User: The target is Aldehyde-activating protein from an Alphaproteobacteria bacterium: MPQLSGSCHCGQVHVAIRTNVEPAAIVLRECQCGFCRRHGAKTFADPAGEASISGTERLTRYRFGQATADFLLCSRCGVYVAAVIEHESRHFATINAAGLQIPLLATRSATPVSYEGEDAEARRQRRLDRWMPVVLNEDRGAARA
The starting minibinder is: MSFEEGIKLLRKGIKPFYTFVYLIKKRAREKGIPQWEAFEEVMEEIKAEGPELAEFVYKAYQQ

Predicted structure:
């Protein structure tokens, strides 16, 4: 099974994805909210797949609006990496493939989507159903708890 | 929901995306394996139930 990977511009944050969706069949999502449009975000998630994010100690977490997710940006270069929620001590993410320049995905167009009208509960349930399990890993300083 | 119950729902076309993902997550938890590996196991078992069913489920998963 192919593993897709990419990094932020400065390289200190890395993402790997394992998915059974064929790379040629992957459809990216372009959320029309102001945050995503400003970042040019084109995201991917496979709820039956798995992702890992390395260098998480070098991420800034940004929350806005209803604060229902953490938006993860590289603290050095500012690239938007992923949005994450937590449920029962597990993390689920949608991955900004465009920001990470994932080779098989970087040039794909994306389907515009709007979640206007979604209340906080519906938004959380959709994310739990559709976002991808993710493991968050530190590269340094892990021994300093 | 058991695998047999899930197969019945999939054959009836009831919530195929949700049902399939549920079966994968259940398999991964029960066997302590990654979801991408559980996906392959569940899909092979669905293929054994019928190749047309497997194709339907895979298309629903990609939607």

Model: Every structure and effect on binding described here is computed rather than measured.

User: What does the binder mutation R29W do?

Model: It is predicted to be harmless. On helix 2, binder R29 sits near the target's R90, another positive charge. Tryptophan removes that pairing but finds no lasting contact, and the starting design remains the current lead.

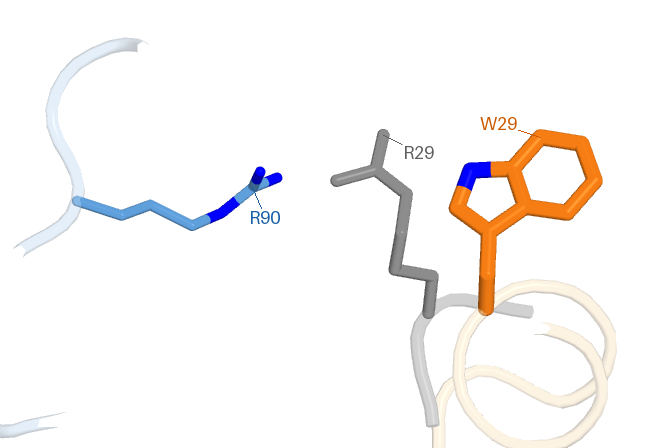
R29W near target R90, with the old side chain gray, the new one orange and the target blue. Dashes in these pictures mark polar contacts in a single prediction; some don't hold up in repeat predictions, and the text doesn't count them.

User: And Y18M+Y58R+Y61R?

Model: The modelled interface deteriorates sharply. Binder Y18 rests against target D129, while on helix 4, Y58 hydrogen-bonds to the target's N20 backbone and Y61 to its D46. With all three rings gone, the candidate cannot be placed reliably, and no single mutation can be blamed.

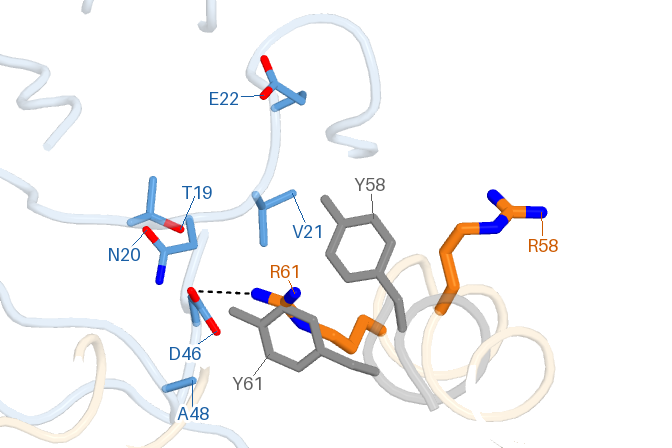
Y61R and Y58R with target N20, V21, E22 and D46.

User: How about K25P+R29K+Y61R?

Model: This is predicted to be very harmful, and leaves the binder's position uncertain. Binder K25 had bonded to the target's P47 backbone, and Y61 had covered target V21 and D46. Proline may distort helix 2, and arginine may substitute poorly for a flat ring.

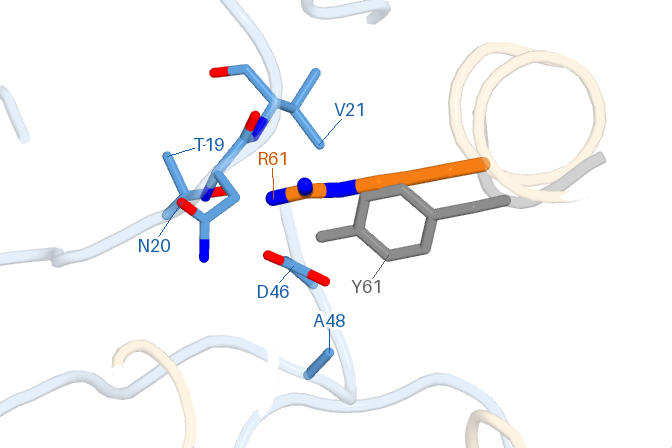
Y61R overlaid on the earlier pose, with target V21, D46 and A48.

User: What happens with Q35R?

Model: The modelled interface improves greatly, making this candidate the current lead. On helix 3, glutamine bonded to the backbone of target P47 and G49 and touched A48. Arginine gives up the G49 bond, keeps the rest and reaches target P133, probably through its greater length. Elsewhere, binder K25 gains a salt bridge to target D129, and the target's A48 gains a backbone-to-backbone hydrogen bond with binder W36 and packing from binder F39.

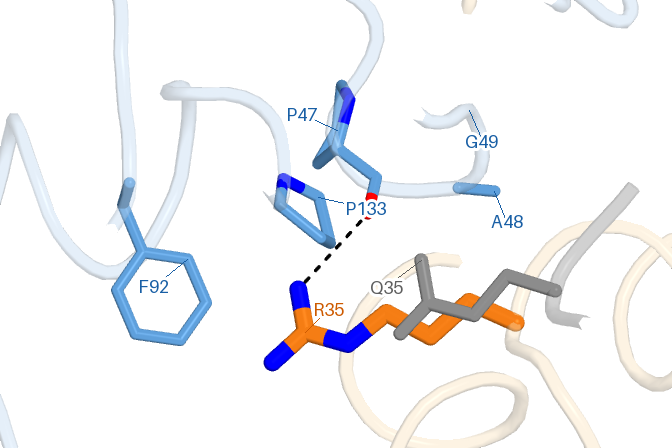
Q35R with target P47, A48, G49 and P133.

User: What about V21S+I24R+F39Y?

Model: That is predicted to be severely harmful, with no dependable placement. Binder V21, I24 and F39 had together covered the target's P47, A48 and N20. Making all three more polar plausibly spoils a largely hydrophobic patch, though their effects cannot be separated.

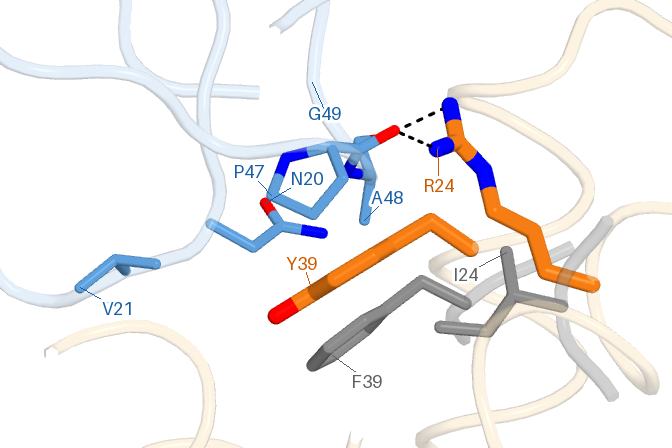
F39Y and I24R with target N20, P47 and A48.

User: And G50S?

Model: The modelled interface holds about steady, and the lead is unchanged. Neither residue at this binder loop position keeps contact with the target. Binder R35 comes near the like-charged target R90, at no evident cost.

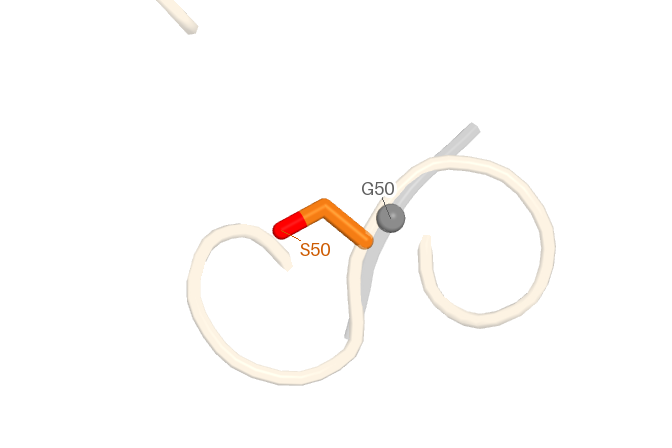
G50S, with no target residue close enough to draw.

User: How does R35F+E40V+Y58A fare?

Model: It is predicted to be strongly harmful. Phenylalanine still touches target A48, but loses P133 and cannot donate arginine's hydrogen bond to P47. Alanine drops the bond to the target's N20 backbone, and binder K25 loses its salt bridge. Position 40 only grazes the target either way, so the other two mutations seem likelier causes.

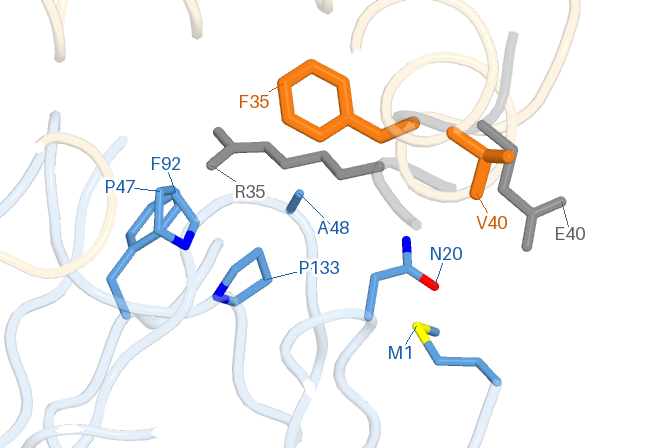
R35F and E40V with target N20, P47, A48 and P133.

User: What of I24V+K25Y+R35E?

Model: The modelled interface deteriorates badly, and no clear arrangement emerges. Valine offers less bulk toward target A48, tyrosine cannot form a salt bridge with target D129, and glutamate cannot donate a bond to the target's P47 backbone. Any of these could contribute.

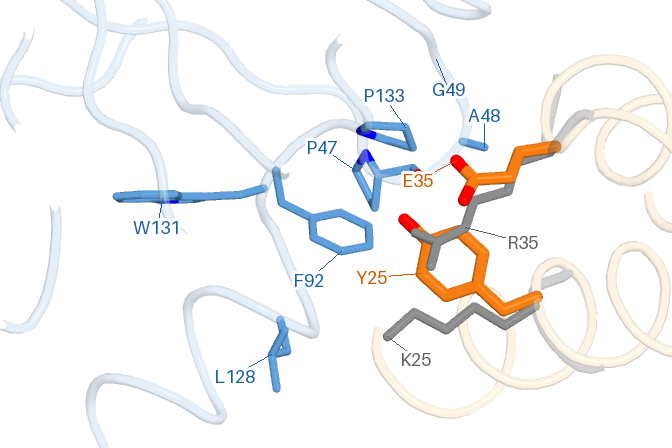
R35E and K25Y overlaid on the earlier pose, with target P47, L128 and P133.

User: And F17W+R35Y+F39Q?

Model: This candidate is predicted to be very harmful to binding, and its contacts are unresolved. In the lead, binder F17 lies against target P47 and R130, and F39 against target N20 and A48. Enlarging one ring and removing the other, while also replacing R35, may upset the fit around the target's P47 loop.

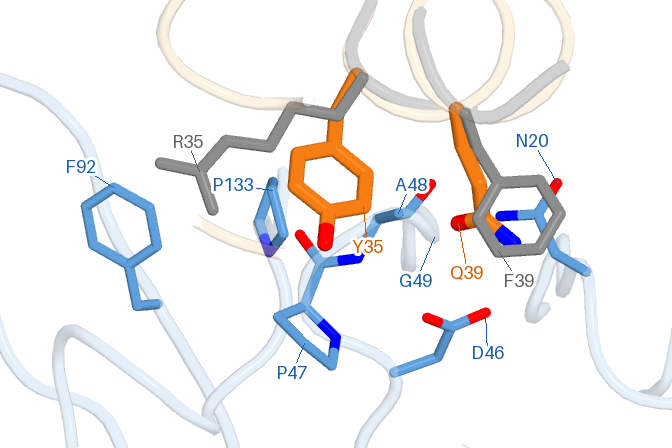
R35Y and F39Q overlaid on the earlier pose, with target N20, P47, A48 and P133.

User: What does A48K on the binder do?

Model: It is predicted to be harmless, but is not kept. This helix 3 position has no persistent target partner as either alanine or lysine.

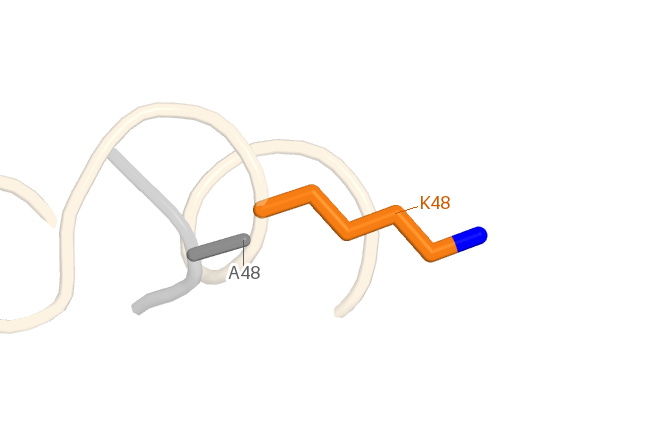
Binder A48K, with no target residue near enough to show.

User: How about F17K+T19V+Q62T?

Model: The modelled interface improves, and this becomes the current lead. On helix 4, T62 settles against target V21 and A25, which glutamine only brushed; its methyl group may suit these small nonpolar residues. Binder W36 adds a backbone hydrogen bond to target N20 and contact with E50, while Y58 shifts its bond from the target's N20 backbone to E22's. Binder V19 stays out of contact.

There are losses too. Binder K17 trades packing on target P47 and R130 for a spot near the positive target R29, and target D129 loses both Y18's packing and K25's salt bridge. The gain belongs to the combination.

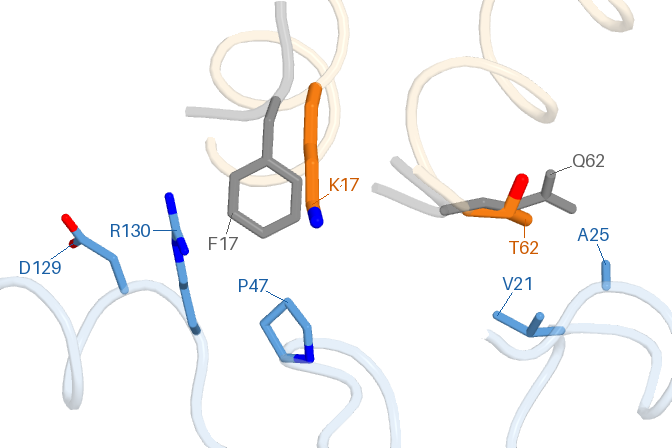
Q62T and F17K with target V21, A25, P47 and R130.

User: What happens with R35H?

Model: On its own, it is predicted to be highly harmful. Histidine retains contact with target A48 but loses P133 and the P47 bond. Binder W36 also loses both backbone bonds, and F39 leaves target A48, although Y61 now touches it. Arginine's reach apparently helps seat this whole stretch of helix 3.

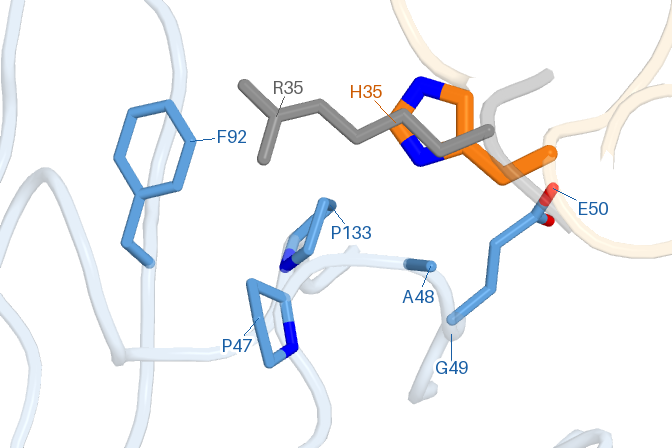
R35H with target P47, A48 and P133.

User: And K17F+W36F+E40K?

Model: These are predicted to be helpful, and all three join the current lead. Restored F17 again lies on target P47 and R130, and binder Y18 regains target D129. The smaller ring of F36 keeps tryptophan's backbone bonds and its contacts with target R18 and E50, adding T19 and N20, which suggests a snugger fit. Binder K40 leans on target N20, which glutamate scarcely reached. No mutation is isolated as the cause.

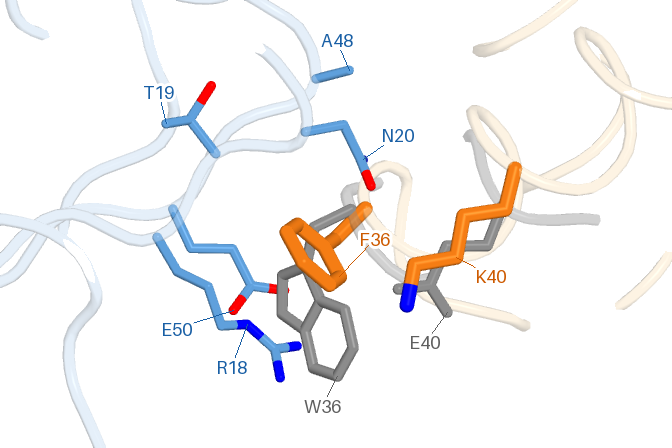
W36F and E40K with target R18, T19, N20 and E50.

User: What about R35Q+K40E+T62Q?

Model: The modelled interface deteriorates greatly. Returning to these starting residues gives up target P133 at position 35, most contact with target N20 at 40, and target A25 at 62. Binder F36 loses both backbone bonds and F39 leaves target A48. That echoes R35H, hinting that losing arginine is much of the problem.

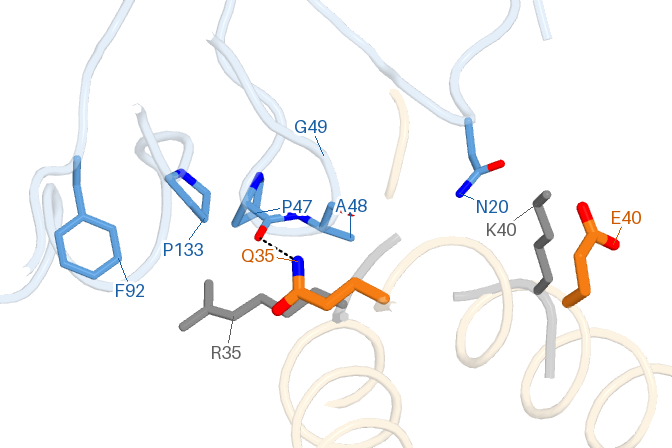
R35Q and K40E with target N20, P47, A48 and P133.

User: How does K25A+F36Y+F39D do?

Model: It is predicted to be very harmful, with no trustworthy pose. Binder K25 only skims target L128 and D129 in the lead, so the rings are likelier to matter. Tyrosine adds a hydroxyl where F36 fits against target R18 through N20, and aspartate puts a charge where F39 covered target N20 and A48.

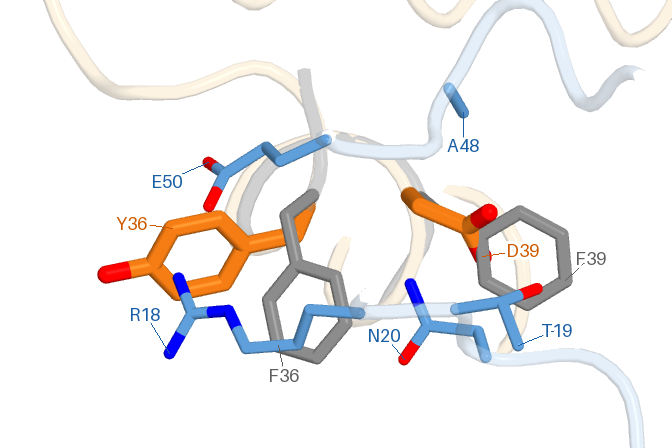
F36Y and F39D overlaid on the earlier pose, with target R18, N20, A48 and E50.

User: And F39Y+K40R+Y61F?

Model: Together they are predicted to be harmless, and the lead stands. Binder Y39 preserves the packing on target N20 and A48, and R40 hydrogen-bonds to that N20. F61 loses the bonds to target D46 and the A48 backbone but still covers target V21, D46 and P47. The rings seem to matter more than their hydroxyls, though R40 might offset a loss.

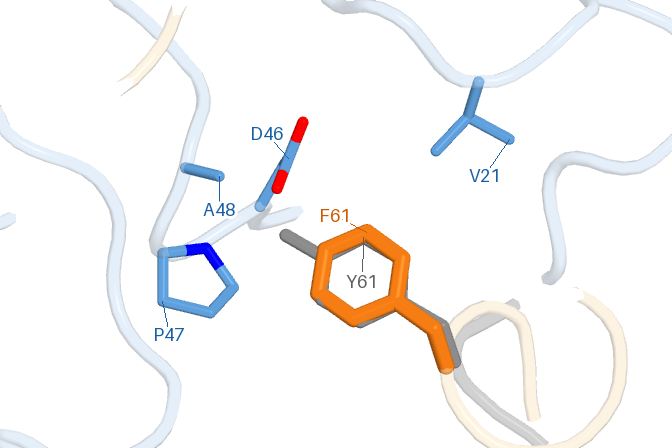
Y61F with target V21, D46, P47 and A48.

User: What does Y18N+Y61G+Q63R do?

Model: The modelled interface deteriorates steeply. Binder N18 no longer meets target D129, and G61 forfeits all of tyrosine's contacts around target V21 and D46; glycine may also loosen helix 4. A new backbone hydrogen bond from binder R63 to target R29 evidently does not compensate.

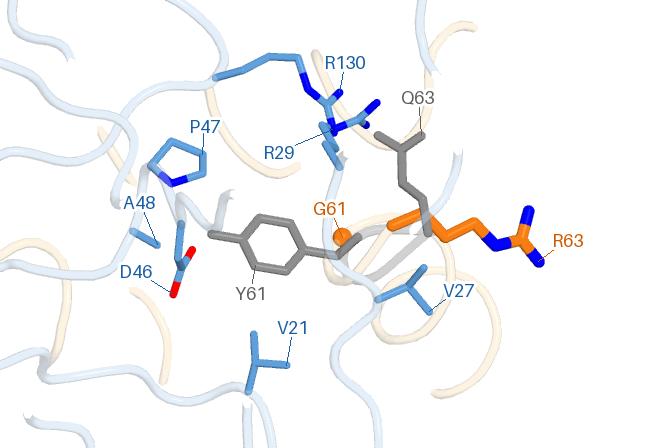
Y61G and Q63R with target V21, R29, D46 and P47.

User: How about binder V21Y?

Model: This single mutation is predicted to be severely harmful. Both side chains touch target P47, so the contacts do not explain it. Tyrosine may simply be too bulky for this spot on helix 2.

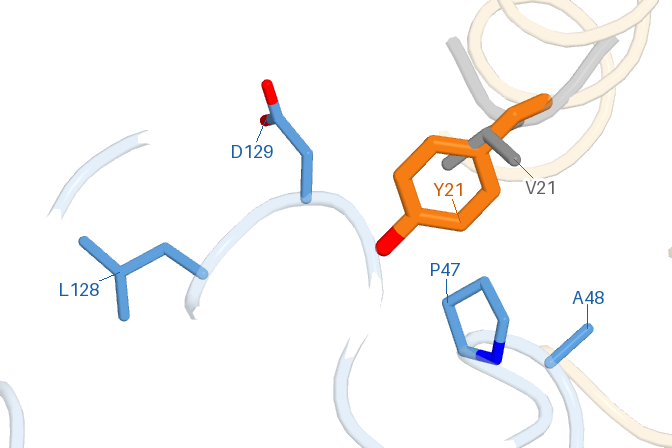
Binder V21Y with target P47, A48, L128 and D129.

User: And R35H+E37R+Y61E?

Model: The modelled interface deteriorates drastically, leaving no reliable placement. R35H is already predicted to be damaging alone, and Y61E would replace a ring with a negative charge beside the target's acidic D46. Binder E37 hardly reached target R18, though arginine there could add repulsion.

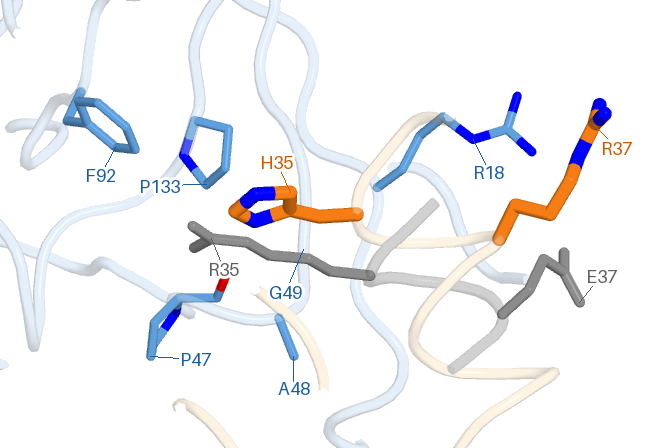
R35H and E37R with target R18, P47, A48 and P133.

User: Which design comes out best, and what does this target want?

Model: The best carries T19V+Q35R+W36F+E40K+Q62T, and its confidently modelled interface improves greatly on the start. Its sequence is: MSFEEGIKLLRKGIKPFYVFVYLIKKRAREKGIPRFEAFKEVMEEIKAEGPELAEFVYKAYTQ

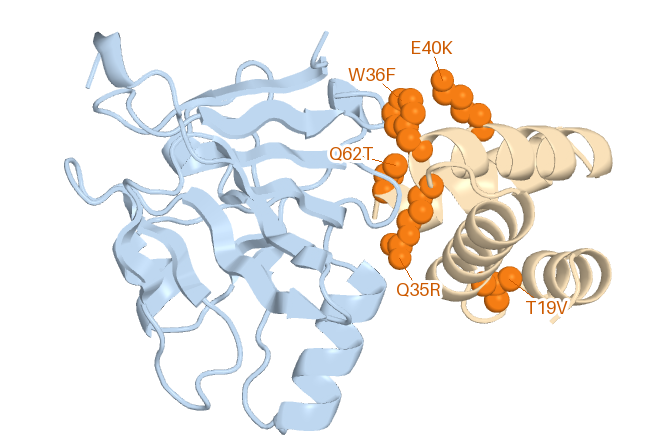
The final complex, with the target pale blue, the binder pale orange and side chains that differ from the start as orange spheres.

The predictions favor a binder that grips two target loops, one around N20 and V21 and the other from D46 to A48. The clearest preference is arginine at binder position 35, bonding to the target's P47 backbone while reaching P133; glutamine and histidine both fall well short.

Around it, they favor aromatic binder residues: F36 against target R18 through N20, and phenylalanine or tyrosine at 39 and 61, spanning both loops. On helix 2, a compact V21 and nonpolar F17 and I24 cover target P47 and A48, although F17 is absent from one improved candidate. Binder Y18, K40, Y58 and T62 extend the interface, with support only from combined mutations.

The changes to avoid are replacing R35, putting a bulky ring at binder position 21 and, judging from combinations, swapping the rings at 39 or 61 for small or charged residues. Single mutations at binder positions 29, 48 and 50 are predicted to make little difference.